What makes a nanobody fit this GIY-YIG nuclease family protein? A walk through one design series

The target is a GIY-YIG nuclease family protein, possibly just one domain of it. Members of this family typically cut DNA.

Target sequence: MTIAIGRWQFEGPYSHTSNLDNRSGVYAILDGRVDGMYWMIDIGESATVRARIENHDRANCWVRNQQGTLAVAVLYTPRFQQAGRRTIEQEIRSMYPLACGIR

The binder is a nanobody, a single antibody domain that grips mainly with three loops, CDR1 to CDR3. Both chains are numbered sequentially from their first residue.

Starting nanobody sequence: QVQLVESGGGLVQAGGSLRLSCAASGSGVGSAVLGWYRQAPGKQRDFLAVIDYEGSTDYADSVKGRFTISRDNAKNTAYLQMNSLKVEDTAVYYCAAFGTRDEFKLYWGQGTQVTVSS

Structure prediction before any mutation:
Amino acid sequence: MTIAIGRWQFEGPYSHTSNLDNRSGVYAILDGRVDGMYWMIDIGESATVRARIENHDRANCWVRNQQGTLAVAVLYTPRFQQAGRRTIEQEIRSMYPLACGIR
Amino acid sequence: QVQLVESGGGLVQAGGSLRLSCAASGSGVGSAVLGWYRQAPGKQRDFLAVIDYEGSTDYADSVKGRFTISRDNAKNTAYLQMNSLKVEDTAVYYCAAFGTRDEFKLYWGQGTQVTVSS
């Protein structure tokens, strides 16, 4: 299953972190709402996405801003280092009004 | 699995105080984000406060300055101190936990009634 975020096809959305591989990627935190749409809450990048999600310092912001069902989607980036992942993250941040991670 | 048990609700006069407790048990609860919400009859569930394992907090504007969330990590318990209560604070108060085990979802308690009389 995939979801389009910007010009990329992310894997997910997932409701369990066990669906994530612990690999290099860009991750999106989504909120599935009653209108049947996913709303973007946060975006980030990590060399180890699953570990990052499971121990994330912005989880308070995710909980505060959810209205429906939180989910995570991931774009794995096996050939990118941090700079390449951050470029993707920043492009997506410029396209969506995010409640979390702006600072 | 994960269980959340709220306590401390009741009837209180306007201007009064109550302290709610949420005892969390089950696998993964020790590092969970804990939060408080409320729902009045006929209204949507409202976010009130959240606290992570390290003690970082956030509050809804409507309760900031009146309500304080805290936690005791040794007991896996969150508290909501509610001061200067108003009639519009009357609701069922729910505890929530996020980040338990490998699940990317919130768990909810059954709620405790708080009734504020004028």

All structures and binding outcomes here were computed; nothing was measured in a laboratory.

The target site combines helix residues (Thr17, Ser18, Arg50, Ile53, Glu54, Ala59, Asn60, Trp62, Val63, Arg64), strand residues (Ile29, Leu70, Ala71, Val72) and loop residues (Ser15, His16, Gln66). It therefore offers a greasy pocket, a polar and charged rim, and a basic patch at Arg64. In the starting model, binder Phe104 in CDR3 filled the pocket, with Phe98 beside it on Ala59, Trp62, Val63 and Leu70. Binder Asp102 bonded to Thr17 and Ser18. From CDR2, Val50 and Asp52 lay against Asn60, while Asp58 formed a salt bridge with Arg64.

The first candidate carried V33P in CDR1 and F98L in CDR3. Together they were predicted to improve binding, so both were kept. Residue 33 made only marginal contact with Ala59, Asn60 and Val63 before and after. Leu98 still touched Ala59 and Val63 but gave up Trp62 and Leu70, while Thr100 gained hydrogen bonds to Thr17 and Glu54. Those new polar contacts may have outweighed the lost greasy ones, though the two changes cannot be separated.

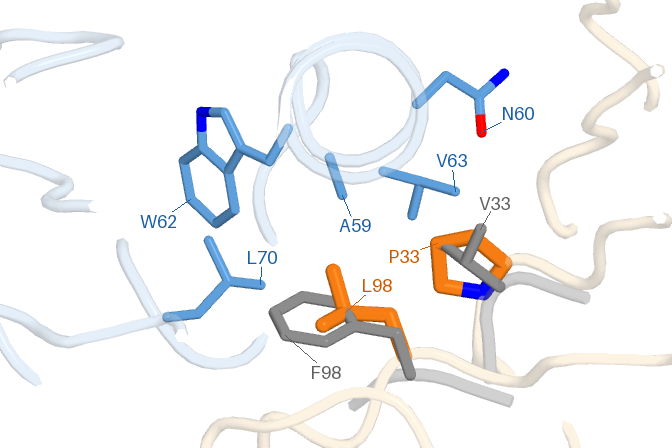
Close-up of V33P and F98L, old side chains gray and new ones orange, with target Ala59, Asn60, Trp62, Val63 and Leu70 in blue. Only one of the repeated predictions is pictured each time, with dashes for its possible hydrogen bonds; the description keeps to bonds found in a majority of the models.

Next came D52T with D58Q, both in CDR2. Predicted affinity decreased sharply, and the parent sequence stayed as it was. Asp52 had rested against Asn60, and Asp58 had paired with Arg64. Neither new residue could be placed reliably in the model. Glutamine has no charge to offer Arg64, which probably contributed, but the pair hides each change's share.

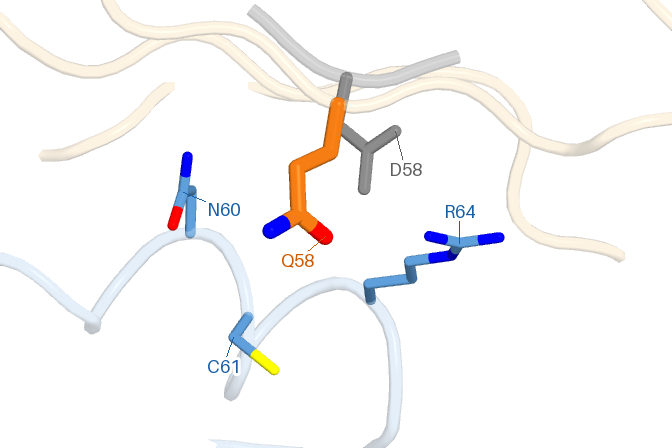
Close-up of D58Q, with target Asn60, Cys61 and Arg64 drawn.

L106I, at the far end of CDR3, was tested alone. Predicted binding was reduced, and the change was dropped. Leu106 had touched Val63 and Gln66; Ile106 kept both and added Leu70, while framework Tyr37 gained a hydrogen bond to Gln66. The contacts do not explain the loss.

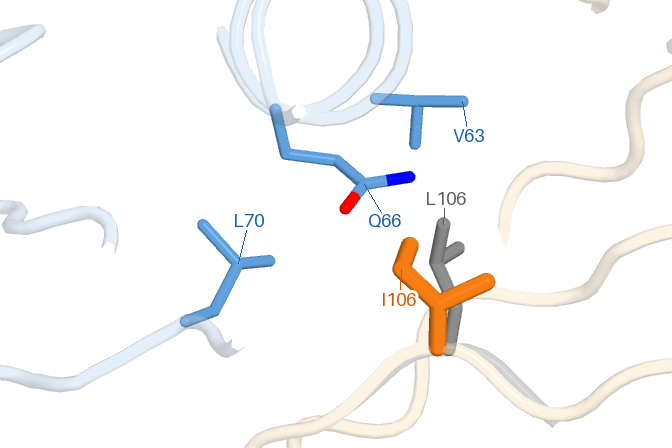
Close-up of L106I, with target Val63, Gln66 and Leu70 drawn.

Another single change in CDR3 was D102I. It was predicted to be very harmful and was not kept. Asp102 had leaned on His16 and bonded to Ser18, besides its backbone hydrogen bonds to Thr17. Ile102 retained only the backbone bonds. A likely reason is that a bulky greasy side chain suits this polar stretch of the target poorly.

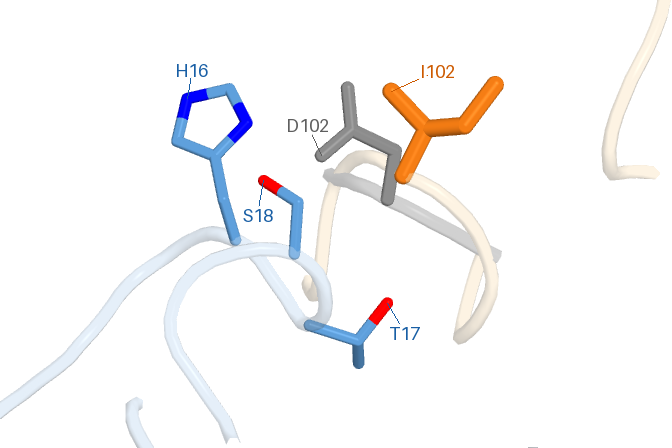
Close-up of D102I, with target His16, Thr17 and Ser18 drawn.

The pair G30S, in CDR1, and K105R, in CDR3, was predicted to improve binding, and both joined the parent sequence. Neither position had a steady contact with the target, before or after, and K105R preserved the positive charge. The contacts therefore give no reason for the gain, nor do they show which change mattered.

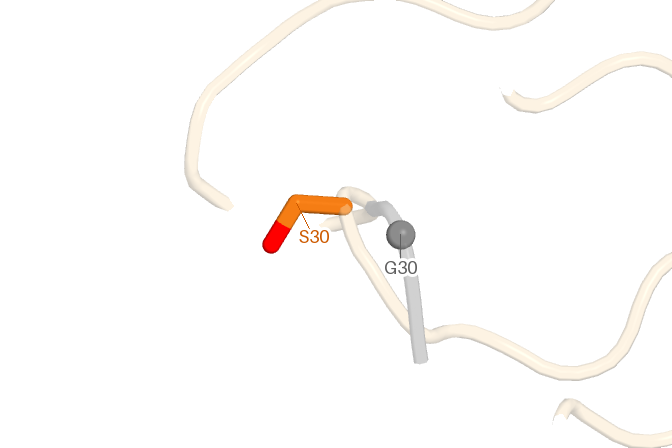
Close-up of G30S, with no target residue near enough to be drawn.

D58V in CDR2 was then combined with F104Y in CDR3. Predicted binding was severely reduced, so the parent sequence was unchanged. Asp58 had held Arg64 through a salt bridge, and Phe104 had sat among Ile29, Ile53, Trp62, Leu70 and Ala71. The model placed neither replacement with confidence. Valine cannot pair with Arg64, and tyrosine brings a polar hydroxyl to a greasy pocket; either could have hurt.

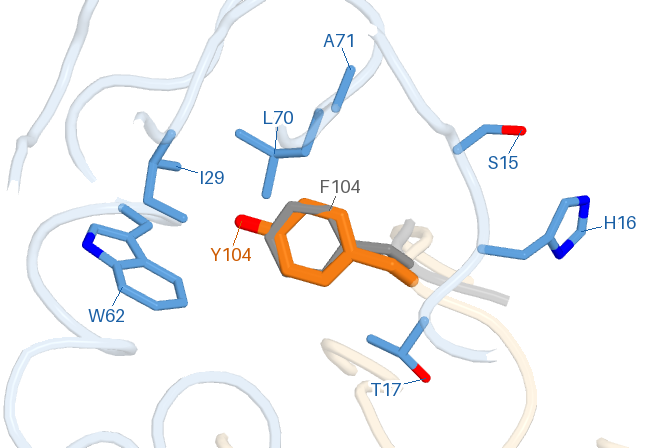
Close-up of F104Y, with target Ser15, His16, Thr17, Ile29, Trp62, Leu70 and Ala71 drawn.

D102G and L106I, both in CDR3, came together in the following candidate. Predicted binding was essentially unchanged, and neither was adopted. Gly102 lost the side-chain contacts with His16 and Ser18 but kept backbone hydrogen bonds to Thr17 and gained one to His16. Ile106 again reached Leu70 as well as Val63 and Gln66. L106I alone had been predicted to be harmful, so D102G seems to have offset that cost. This suggests that position 102 tolerates losing its side chain better than gaining a bulky greasy one.

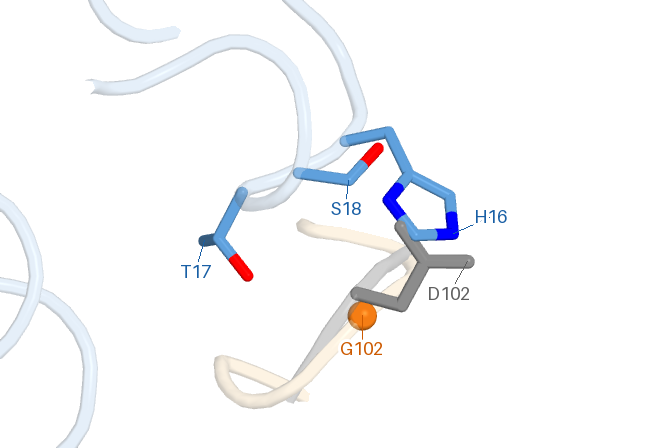
Close-up of D102G, with target His16, Thr17 and Ser18 drawn.

In CDR2, I51R was paired with D52H. Predicted affinity decreased greatly, and both were discarded. Residue 51 only grazed Asn60 in either form. His52 stayed against Asn60 and even gained a backbone hydrogen bond to it, while Asp102 lost its contact with His16. Those local contacts do not account for so large a drop, although swapping in a large charged residue and removing an acidic one are both substantial disturbances.

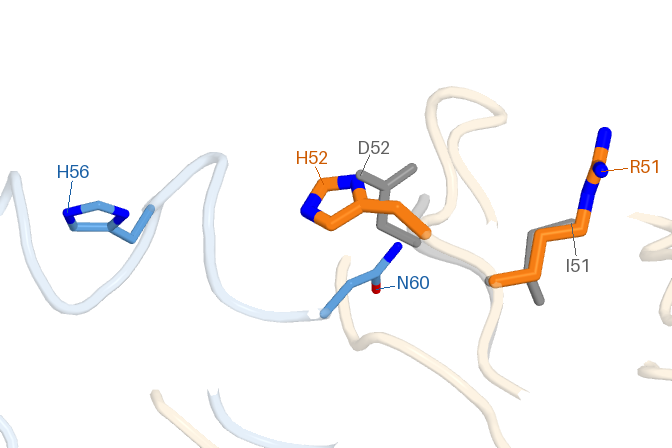
Close-up of I51R and D52H, with target His56 and Asn60 drawn.

T100M and R101K, neighbours in CDR3, left predicted binding about the same, so the parent sequence stood. Thr100 had bonded to Thr17 through its backbone and to the backbone of Glu54 through its side chain. Met100 kept the first, lost the second, and gained greasy contact with Ala59 and Trp62. Residue 101 stayed at the edge of the interface. Asp102 shifted too, gaining a salt bridge with Arg50 and backbone hydrogen bonds to Ser18. Gains and losses may simply have balanced.

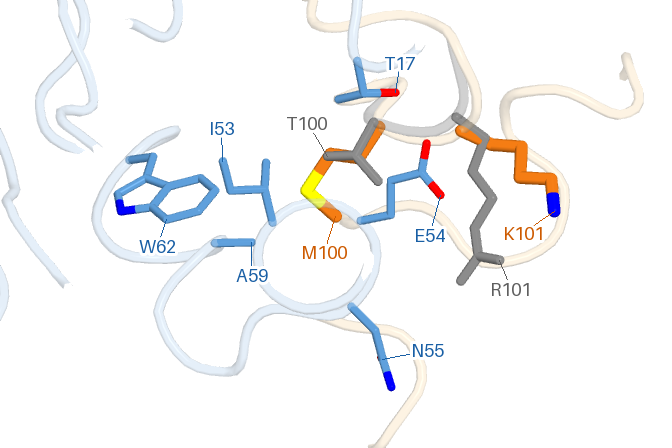
Close-up of T100M and R101K, with target Thr17, Ile53, Glu54, Asn55, Ala59 and Trp62 drawn.

V50G and I51L changed two adjacent CDR2 residues. The combination was predicted to be strongly harmful and was rejected. Val50 had rested on Asn60 and Val63, whereas Ile51 had little contact with the target. Neither replacement had a dependable position in the model. Glycine has no side chain to cover Val63, a plausible part of the loss, but I51L was present too.

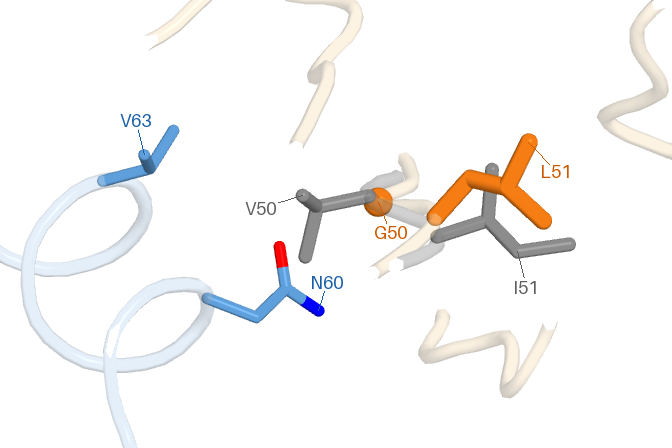
Close-up of V50G and I51L, with target Asn60 and Val63 drawn.

F104N, made alone, caused a large predicted loss of binding and was not carried forward. Phe104 had occupied the pocket lined by Ile29, Ile53, Trp62, Leu70 and Ala71. Asn104 had no trustworthy placement there. The likely reason is polarity: asparagine is smaller and polar, a poor substitute for an aromatic ring in greasy surroundings.

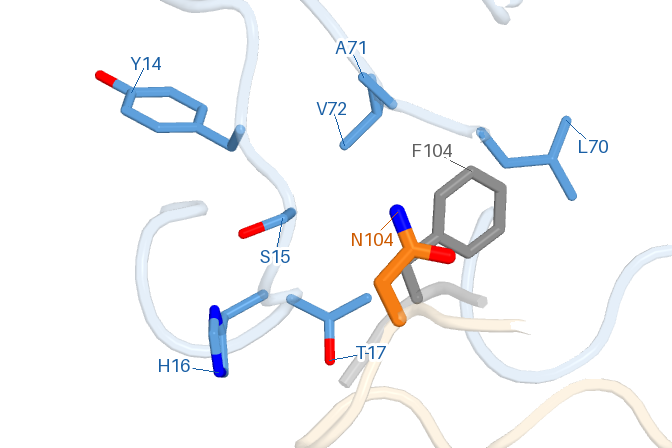
Close-up of F104N, laid onto the earlier design's pose, with target Tyr14, Ser15, His16, Thr17, Leu70, Ala71 and Val72 drawn.

V50I in CDR2 was tried with R101I in CDR3. Predicted binding was again much reduced, and the parent sequence was retained. Val50 had covered Asn60 and Val63; Arg101 had only brushed Thr17, Glu54 and Asn55. Neither isoleucine could be placed confidently. The extra bulk at 50 or the lost positive charge at 101, near Glu54, might be responsible, and this candidate cannot tell them apart.

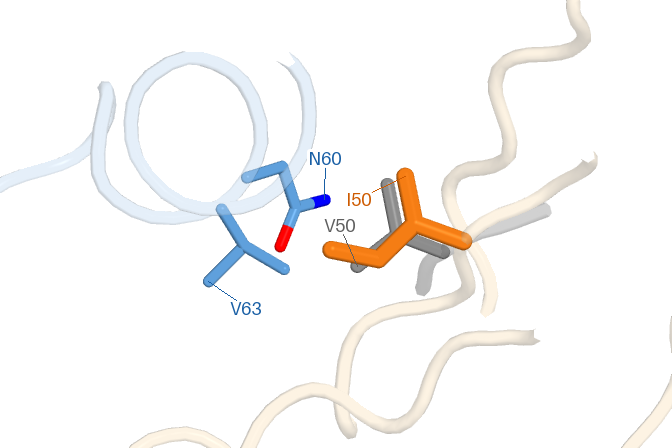
Close-up of V50I, with target Asn60 and Val63 drawn.

The CDR2 changes I51Q and D58Y were predicted to impair binding badly, and neither was kept. Gln51 remained marginal to Asn60, as Ile51 had been. Tyr58 still lay against Arg64, but the salt bridge was gone, and neighbouring Tyr59 lost its backbone hydrogen bond to Arg64. Loss of the negative charge probably mattered, though I51Q may have added to the damage.

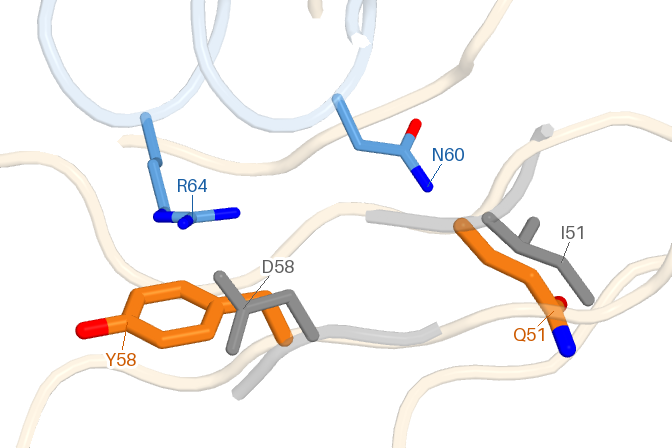
Close-up of I51Q and D58Y, with target Asn60 and Arg64 drawn.

S56G, in CDR2, accompanied T100P, in CDR3. Predicted affinity decreased heavily, so both were set aside. Ser56 had bonded to Asn60 through its backbone, and Thr100 had bonded to Thr17 and Glu54. Neither new residue was modelled reliably. Proline has no backbone NH to donate and cannot replace threonine's side-chain hydroxyl, which may explain part of the loss.

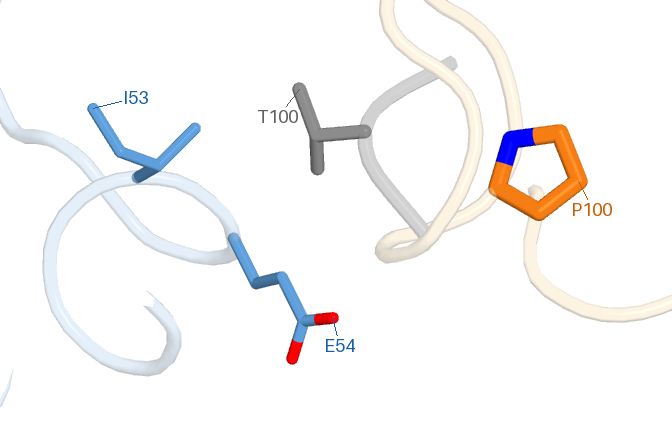
Close-up of T100P, laid onto the earlier design's pose, with target Ile53 and Glu54 drawn.

D58F and F104L came next, one in CDR2 and one in CDR3. This candidate was predicted to bind far less well, and the parent sequence did not change. Phe58 touched Arg64 without the salt bridge, and Tyr59 lost its backbone bond there. Leu104 kept its backbone pairing with Ser15 and reached Leu70, Ala71 and Val72, but no longer met Ile29, Ile53 or Trp62. A missing charge and a smaller pocket residue are both reasonable suspects.

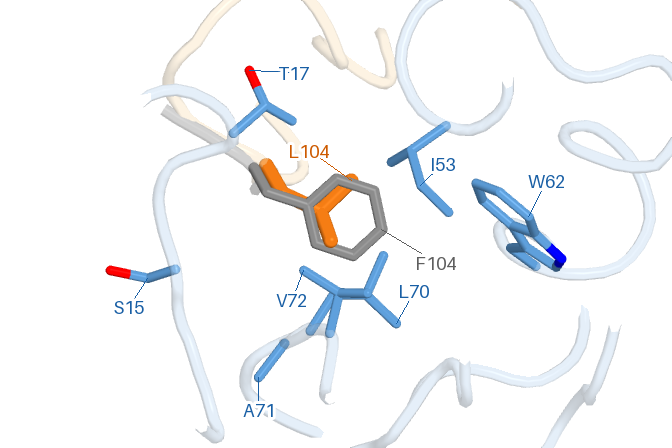
Close-up of F104L, with target Ser15, Thr17, Ile53, Trp62, Leu70, Ala71 and Val72 drawn.

G99I, a single CDR3 change, was predicted to be helpful and entered the parent sequence. Residue 99 had no steady target contact in either form. Nearby, Asp102 gained a salt bridge with Arg50 and backbone hydrogen bonds to Ser18, while losing His16; Leu98 lost Ala59. T100M with R101K had produced the same shift without a predicted gain, so the shift alone does not explain this result. Isoleucine is less flexible than glycine, which may have steadied the loop.

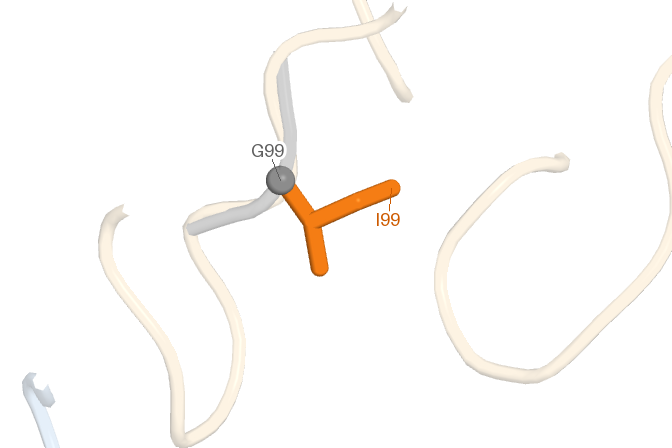
Close-up of G99I, with no target residue near enough to be drawn.

S56G returned, this time with L98I in CDR3. Predicted binding was reduced, and neither change was kept. Gly56 preserved the backbone hydrogen bond to Asn60. Ile98 kept Val63 and added Trp62 and Leu70, so the contacts looked richer, not poorer, and do not explain the result.

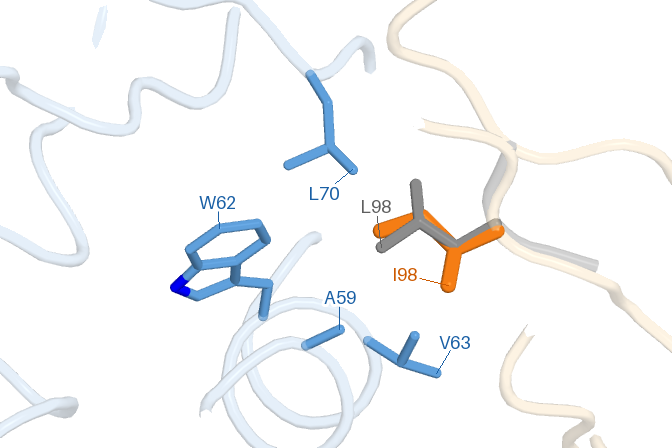
Close-up of L98I, with target Ala59, Trp62, Val63 and Leu70 drawn.

That closed the series. The overall best was the parent sequence carrying V33P, F98L, G30S, K105R and G99I, with predicted binding far better than the starting nanobody's.

Best design sequence: QVQLVESGGGLVQAGGSLRLSCAASGSGVSSAPLGWYRQAPGKQRDFLAVIDYEGSTDYADSVKGRFTISRDNAKNTAYLQMNSLKVEDTAVYYCAALITRDEFRLYWGQGTQVTVSS

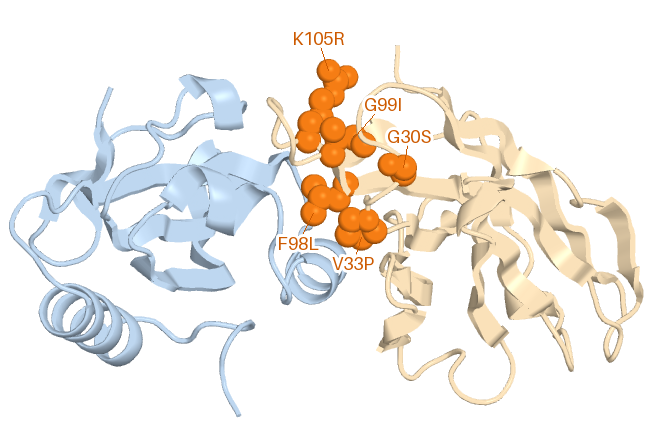
The whole complex, target pale blue and binder pale orange, with the side chains that differ from the start as orange spheres.

What does this target want from a binder? The predictions favor a large aromatic side chain at 104, buried among Ile29, Ile53, Trp62, Leu70 and Ala71. Asparagine there failed by itself; tyrosine and leucine failed only alongside changes at 58. They also favor an acidic residue at 58 facing Arg64: glutamine, valine, tyrosine and phenylalanine all accompanied large losses, though never alone. At 50, valine remains the safest choice against Asn60 and Val63, since glycine and isoleucine both fared badly in company.

At 102, avoid a bulky greasy residue; aspartate works, and glycine may be tolerated. At 100, threonine or perhaps methionine looks acceptable, while proline is suspect. Leucine is favored at 106 over isoleucine, and probably at 98, where the evidence is mixed with other changes. Changes at 51 and 52 always came in pairs that did poorly, so leaving both alone is prudent. Finally, residues without direct contact deserve attention: G99I helped by itself, and G30S with K105R helped as a pair, according to the predictions.